# Nanobody design against a mycobacterial antibiotic biosynthesis monooxygenase

Target, antibiotic biosynthesis monooxygenase from Mycobacterium: MPVTVILELKLKPESVPAAREVMGRALQVTRAFDGNLRTDVLVDEDDEAHWIIYELWDTVEHDEAYRAFRAGEGKLTELPPLLAAPPVKTRYITSDI

Starting nanobody, numbered sequentially: QVQLQESGGGLVQAGGSLRLSCAASGNIISKNSPGWYRQAPGKEREFVAGIKSSGRTVYADSVKGRFTISRDNAKNTVYLQMNSLKPEDTAVYYCAVLKISRGRPPTVRIYWGQGTQVTVSS

All structures and outcomes here were computed, and no affinity was measured.

## CDR2 and the hydrophobic face of CDR3

The first step, K52G + I100F, ranked far worse than the starting design, the initial reference. In CDR2, Lys52 had hydrogen-bonded to the backbone of target Arg31 and Asn36, while CDR3's Ile100 lay against target Phe33 and Ala65. The variant could not be placed reliably. Glycine cannot supply those bonds and phenylalanine may have been too bulky, but their effects were not separated.

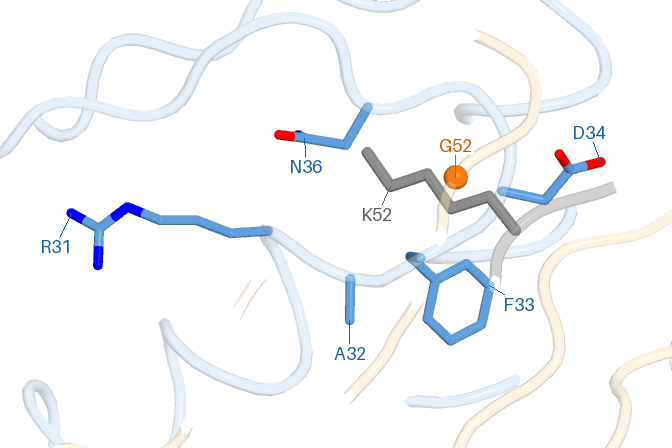
K52G near target Arg31, Ala32 and Asn36, with the old side chain gray, the new one orange and target residues blue. The close-ups each come from a single predicted structure, whose polar contacts are dashed; the text goes by what most predictions agree on, which may be fewer bonds.

L98Y + P106N, both in CDR3, was predicted to be harmful. Leu98 had touched target Phe33 and Phe69, and Pro106 had rested on target Glu64 and Ala65. No dependable binding arrangement emerged; either the larger ring or the replacement of rigid proline could have been responsible.

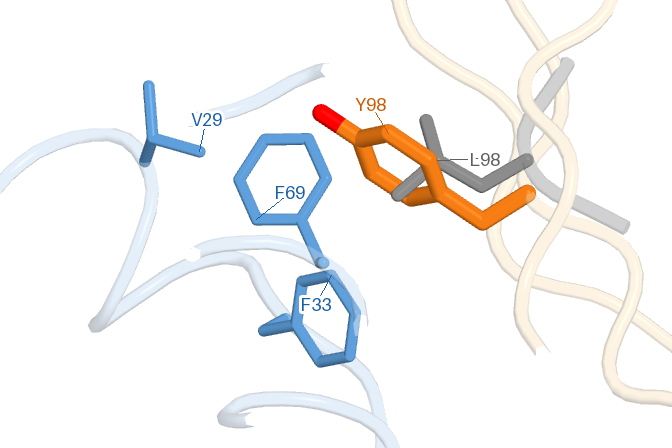
L98Y with target Val29, Phe33 and Phe69.

With G103K + I110V, predicted affinity was higher, and this became the reference. Neither glycine nor lysine at CDR3 position 103 held a steady target contact. Val110 kept isoleucine's contacts with target Phe69 and Glu73, including a backbone hydrogen bond to the latter, so the contacts did not explain the gain.

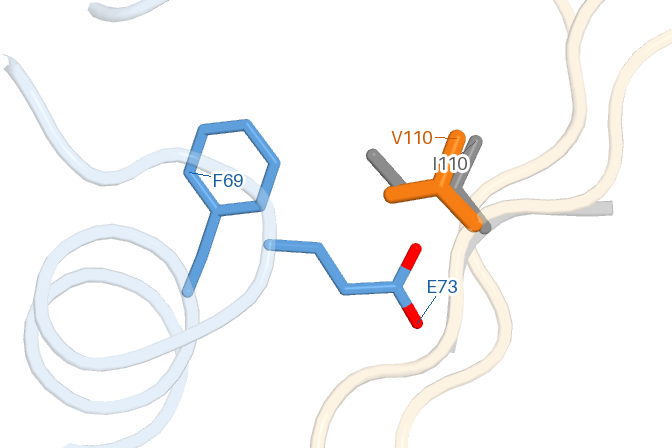
I110V beside target Phe69 and Glu73.

## CDR1 and the target's Phe33–Asp34 loop

S33D ranked far worse than the new reference. The binder's Ser33, in CDR1, had only grazed target Asp34, and the aspartate variant had no trustworthy placement. Repulsion between neighboring carboxylates was a likely cause.

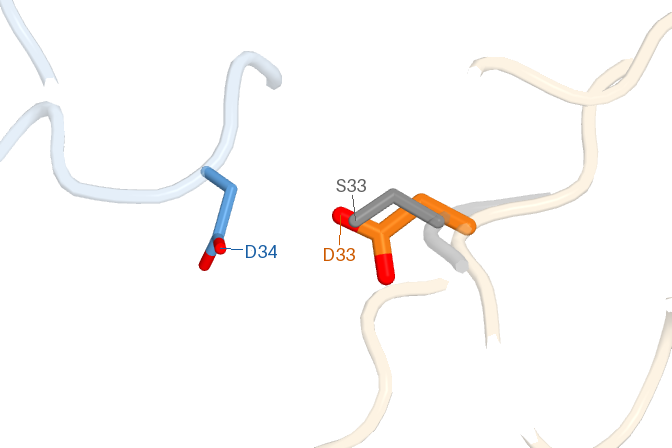
S33D next to target Asp34.

Predicted affinity was lower for S33T + I100P. Thr33 brushed target Ala32 and Asp34, adding little to serine's slight contact. Pro100 kept target Ala65 but lost Phe33, and the binder's Pro106 lost its own contact with Ala65. Poorer hydrophobic coverage may have mattered, although threonine could also have contributed.

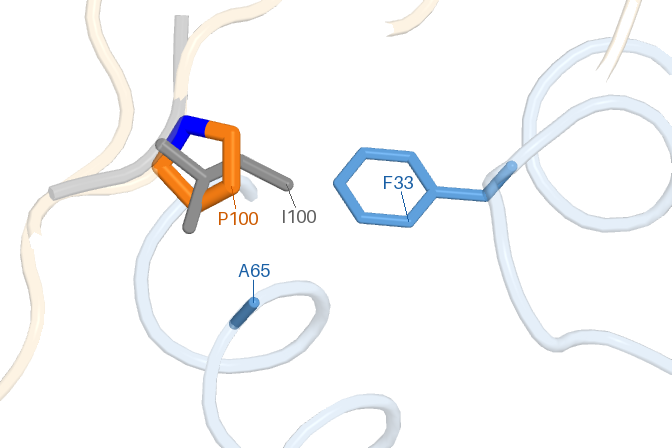
I100P with target Phe33 and Ala65.

## CDR3 and the target's glutamates

R109F was predicted to be harmful. CDR3's Arg109 had made marginal contact with target Glu73, whereas phenylalanine found no steady partner. The neighboring Val110 also lost its backbone hydrogen bond to Glu73.

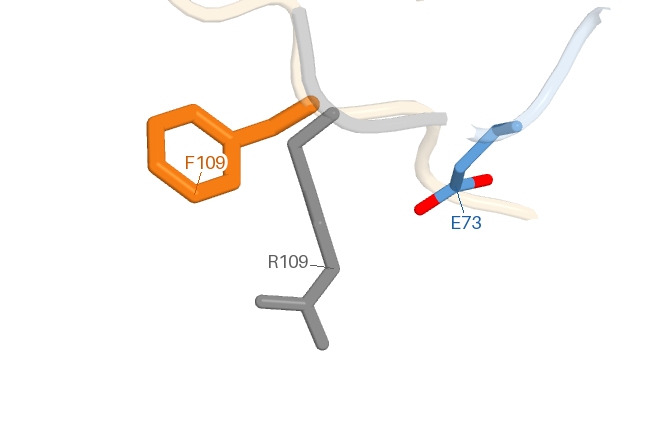
R109F near target Glu73.

R109L also ranked worse. Leucine likewise made no lasting target contact, though Val110's hydrogen bond survived. Both replacements removed a positive charge near target Glu73, suggesting that arginine helped electrostatically even with little direct contact.

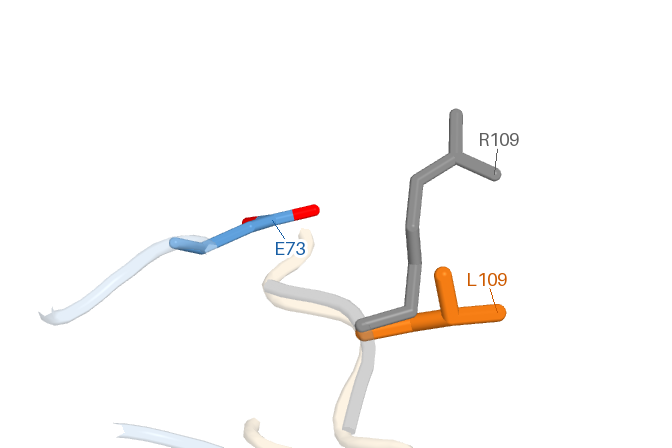
R109L near target Glu73.

R104I + V108F lowered predicted affinity sharply. In the reference, Arg104 formed salt bridges with target Glu61 and Glu64, and Val108 sat against target Ala65 and Phe69. The variant's position on the target was uncertain. Lost charge pairing and crowding by the new ring were both plausible causes.

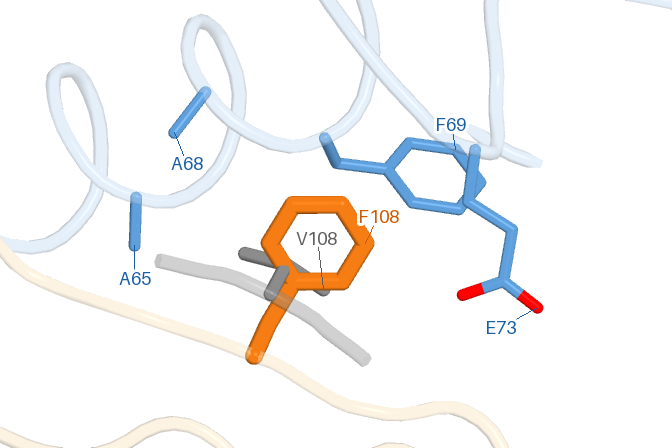
V108F among target Ala65, Ala68, Phe69 and Glu73.

The next step, K52Y + R104K, ranked far worse and yielded no reliable complex. Tyrosine removed the amine that had bonded to the backbone of target Arg31 and Asn36. Lysine preserved the charge at 104, but may have bridged target Glu61 and Glu64 less well than arginine's broad guanidinium group. Neither change could be blamed individually.

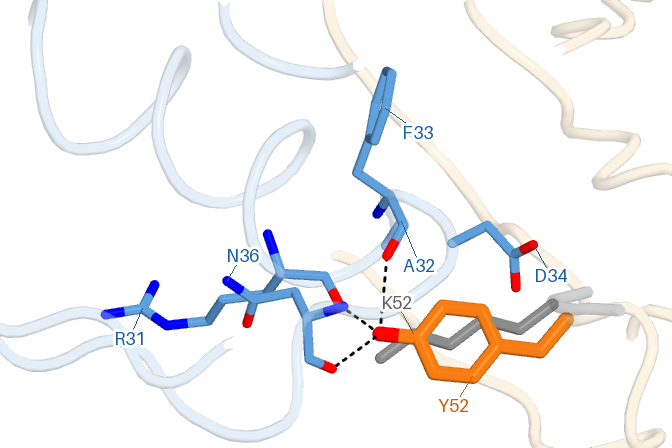
K52Y with target Arg31, Ala32 and Asn36.

On its own, R104F was predicted to be harmful. An uncharged ring could not reproduce the salt bridges to target Glu61 and Glu64, and the binder could not be positioned convincingly. This was more direct evidence that the acidic patch suited arginine.

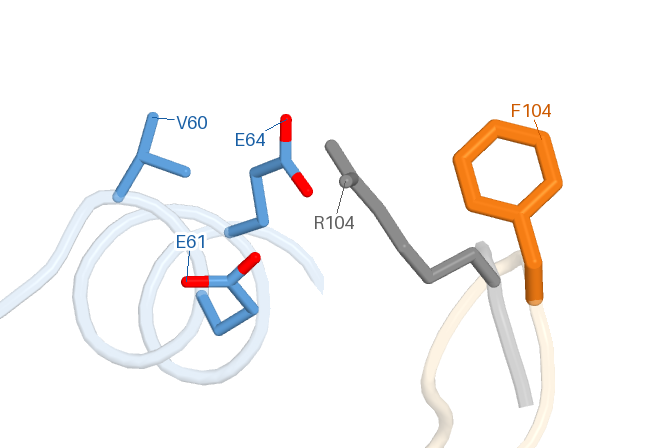
R104F beside target Val60, Glu61 and Glu64.

R102I + R104L ranked worse too, again without a credible placement. Arg102 had lacked a steady partner, while Arg104 had paired with the target's two glutamates. Losing those pairs was the simpler explanation, though the step removed two positive charges from CDR3.

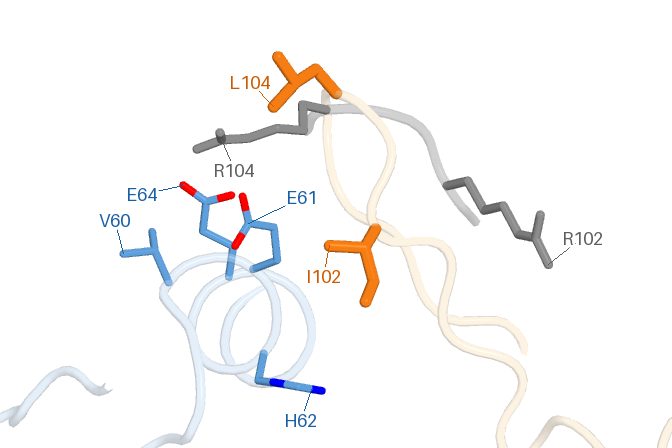
R102I + R104L laid onto the earlier design's pose, with target Val60, Glu61, His62 and Glu64.

## CDR3 along the target's Val60–Phe69 helix

L98K + P106A was predicted to be helpful and became the reference. Lys98 retained leucine's contacts with target Phe33 and Phe69, presumably through its hydrocarbon stem. Ala106 kept target Ala65, reached Glu61 and formed a backbone hydrogen bond to Glu64.

The surrounding contacts shifted as well. The binder's Arg104 settled against target Val60 and Glu61, and framework Phe47 gained contact with target Val29. In exchange, binder Val108 left Ala65 and Val110 lost its hydrogen bond to Glu73.

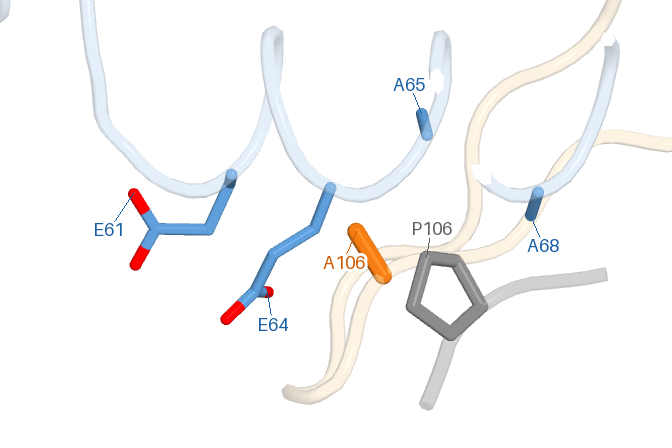
P106A with target Glu61, Glu64, Ala65 and Ala68.

## CDR1 beside target Asp34

For S33F + I100R, predicted affinity was much lower. The binder's Ser33 had by now rested against target Asp34, and Ile100 against target Ala65. Both replacements were considerably larger, and one put a charge at a hydrophobic contact. Either might explain why no reliable arrangement was found.

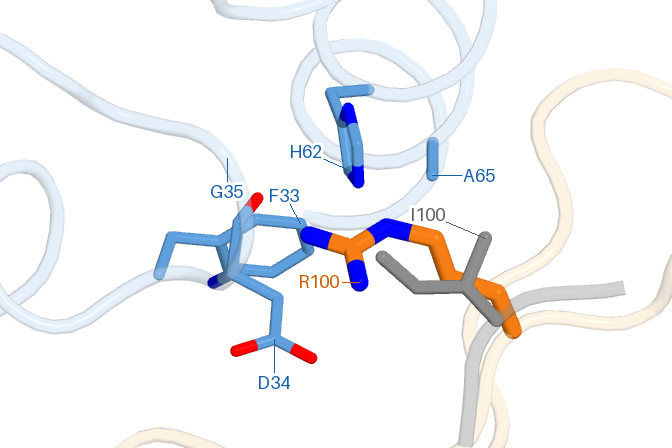
I100R laid onto the earlier design's pose, with target Phe33, Asp34, His62 and Ala65.

S33A ranked better and was carried forward as the reference. Alanine touched target Asp34 just as serine had, so no new contact accounted for the gain. Alongside the aspartate, threonine and phenylalanine variants, this suggested a preference for a very small, neutral side chain with no need for a hydroxyl.

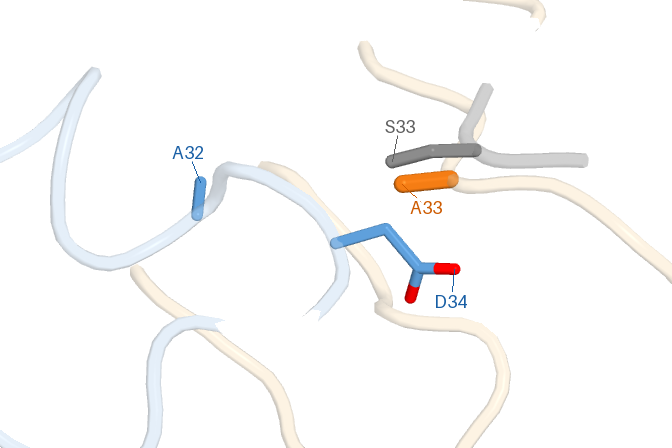
S33A beside target Ala32 and Asp34.

N32R was predicted to be very harmful. CDR1's Asn32 had only skimmed target Asp34, and the arginine variant could not be placed with confidence. The old contact did not explain so large a loss, but a nearby acid evidently did not guarantee that arginine would help.

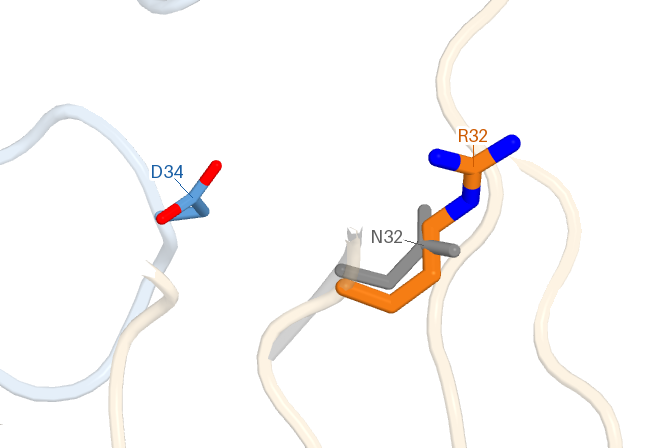
N32R near target Asp34.

## CDR2 and CDR3 across the two helices

The reversion A106P ranked worse. Proline touched target Glu64 and Ala65 but lost alanine's contact with Glu61 and its backbone hydrogen bond to Glu64, plausibly because proline has no backbone NH. Binder Tyr59 also lost a backbone hydrogen bond to target Gln28, and Arg104 left target Val60.

There were compensations: binder Glu44 paired with target Arg25, Val110 regained its bond to target Glu73, and Arg104 moved away from the like-charged target Arg91. These were apparently insufficient, and the isolated change supported alanine at 106.

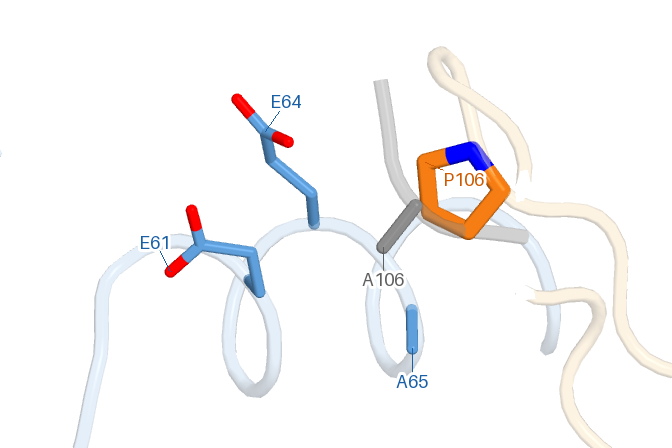
A106P with target Glu61, Glu64 and Ala65.

Predicted affinity fell steeply with S53G + K98R. In CDR2, Ser53 had hydrogen-bonded to target Asp34 through both backbone and side chain, while Lys98 lay against target Phe33 and Phe69. No dependable complex resulted. Glycine removed the hydroxyl, and arginine may have fitted the aromatic patch poorly, but neither was tested alone.

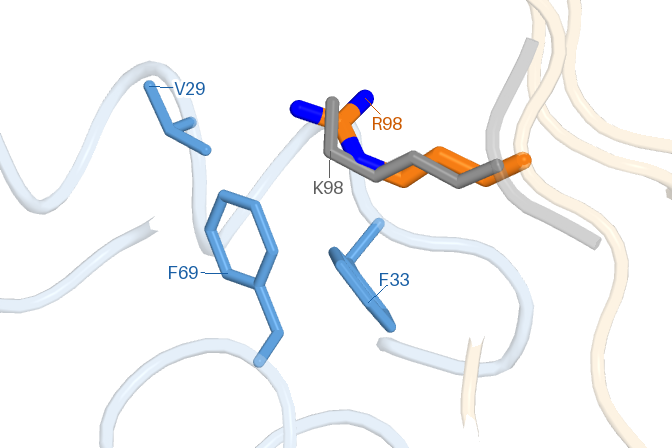
K98R with target Val29, Phe33 and Phe69.

R102L + A106P was predicted to be harmless, ranking about level with the reference, which was kept. Unlike arginine, Leu102 contacted target Glu61 and His62. Pro106 touched target Glu61, Glu64 and Ala65 but lacked the hydrogen bond. Binder Ile100 gained contact with target Asp34 as Ala33 lost it, and Arg104 no longer lay against target Val60 and Glu61. Since A106P alone had ranked worse, leucine probably offset its cost.

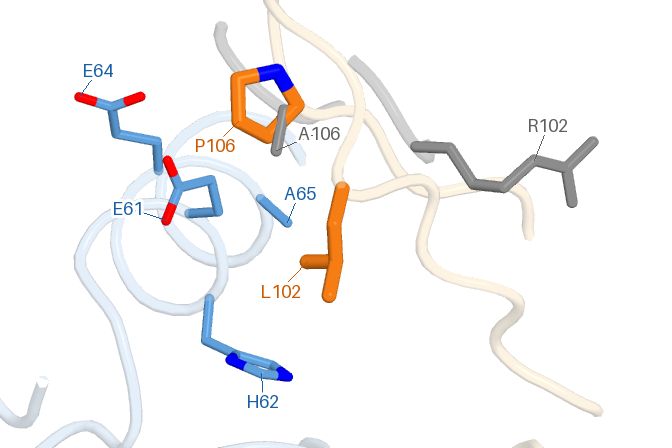
R102L + A106P with target Glu61, His62, Glu64 and Ala65.

## The complete interface

The best design carried S33A + L98K + G103K + P106A + I110V. It ranked far better than the start, with moderate confidence in its predicted interface.

Its sequence: QVQLQESGGGLVQAGGSLRLSCAASGNIISKNAPGWYRQAPGKEREFVAGIKSSGRTVYADSVKGRFTISRDNAKNTVYLQMNSLKPEDTAVYYCAVKKISRKRPATVRVYWGQGTQVTVSS

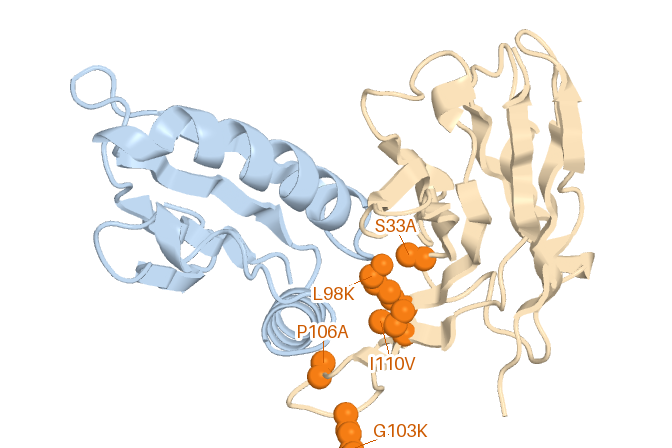
The whole final complex, with the target pale blue, the binder pale orange and side chains that differ from the start as orange spheres.

Around target Phe33, Ala65 and Phe69, the predictions favor aliphatic surface, supplied by binder Ile100, Val108, Val110 and the stem of Lys98. Aromatic replacements at 98, 100 and 108 ranked worse, though always alongside another change. Along the target's acidic helix, they favor Arg104 for charge pairing, Ala106 for its backbone bond to Glu64, and Arg109 near Glu73.

At the target's Arg31–Asn36 stretch, they favor a small, neutral binder residue 33 and keeping the hydrogen-bond donors Lys52 and Ser53, although those two were changed only in pairs. Binder Phe47, Val58 and Tyr59 at the target's Gln28–Ala32 helix, and Trp112 bonded to Glu73, also carried the modelled interface but were never varied.

The predictions argue against an acid or added bulk at binder position 33, arginine at 32, hydrophobic replacements for Arg104 or Arg109, and restoring Pro106 on its own.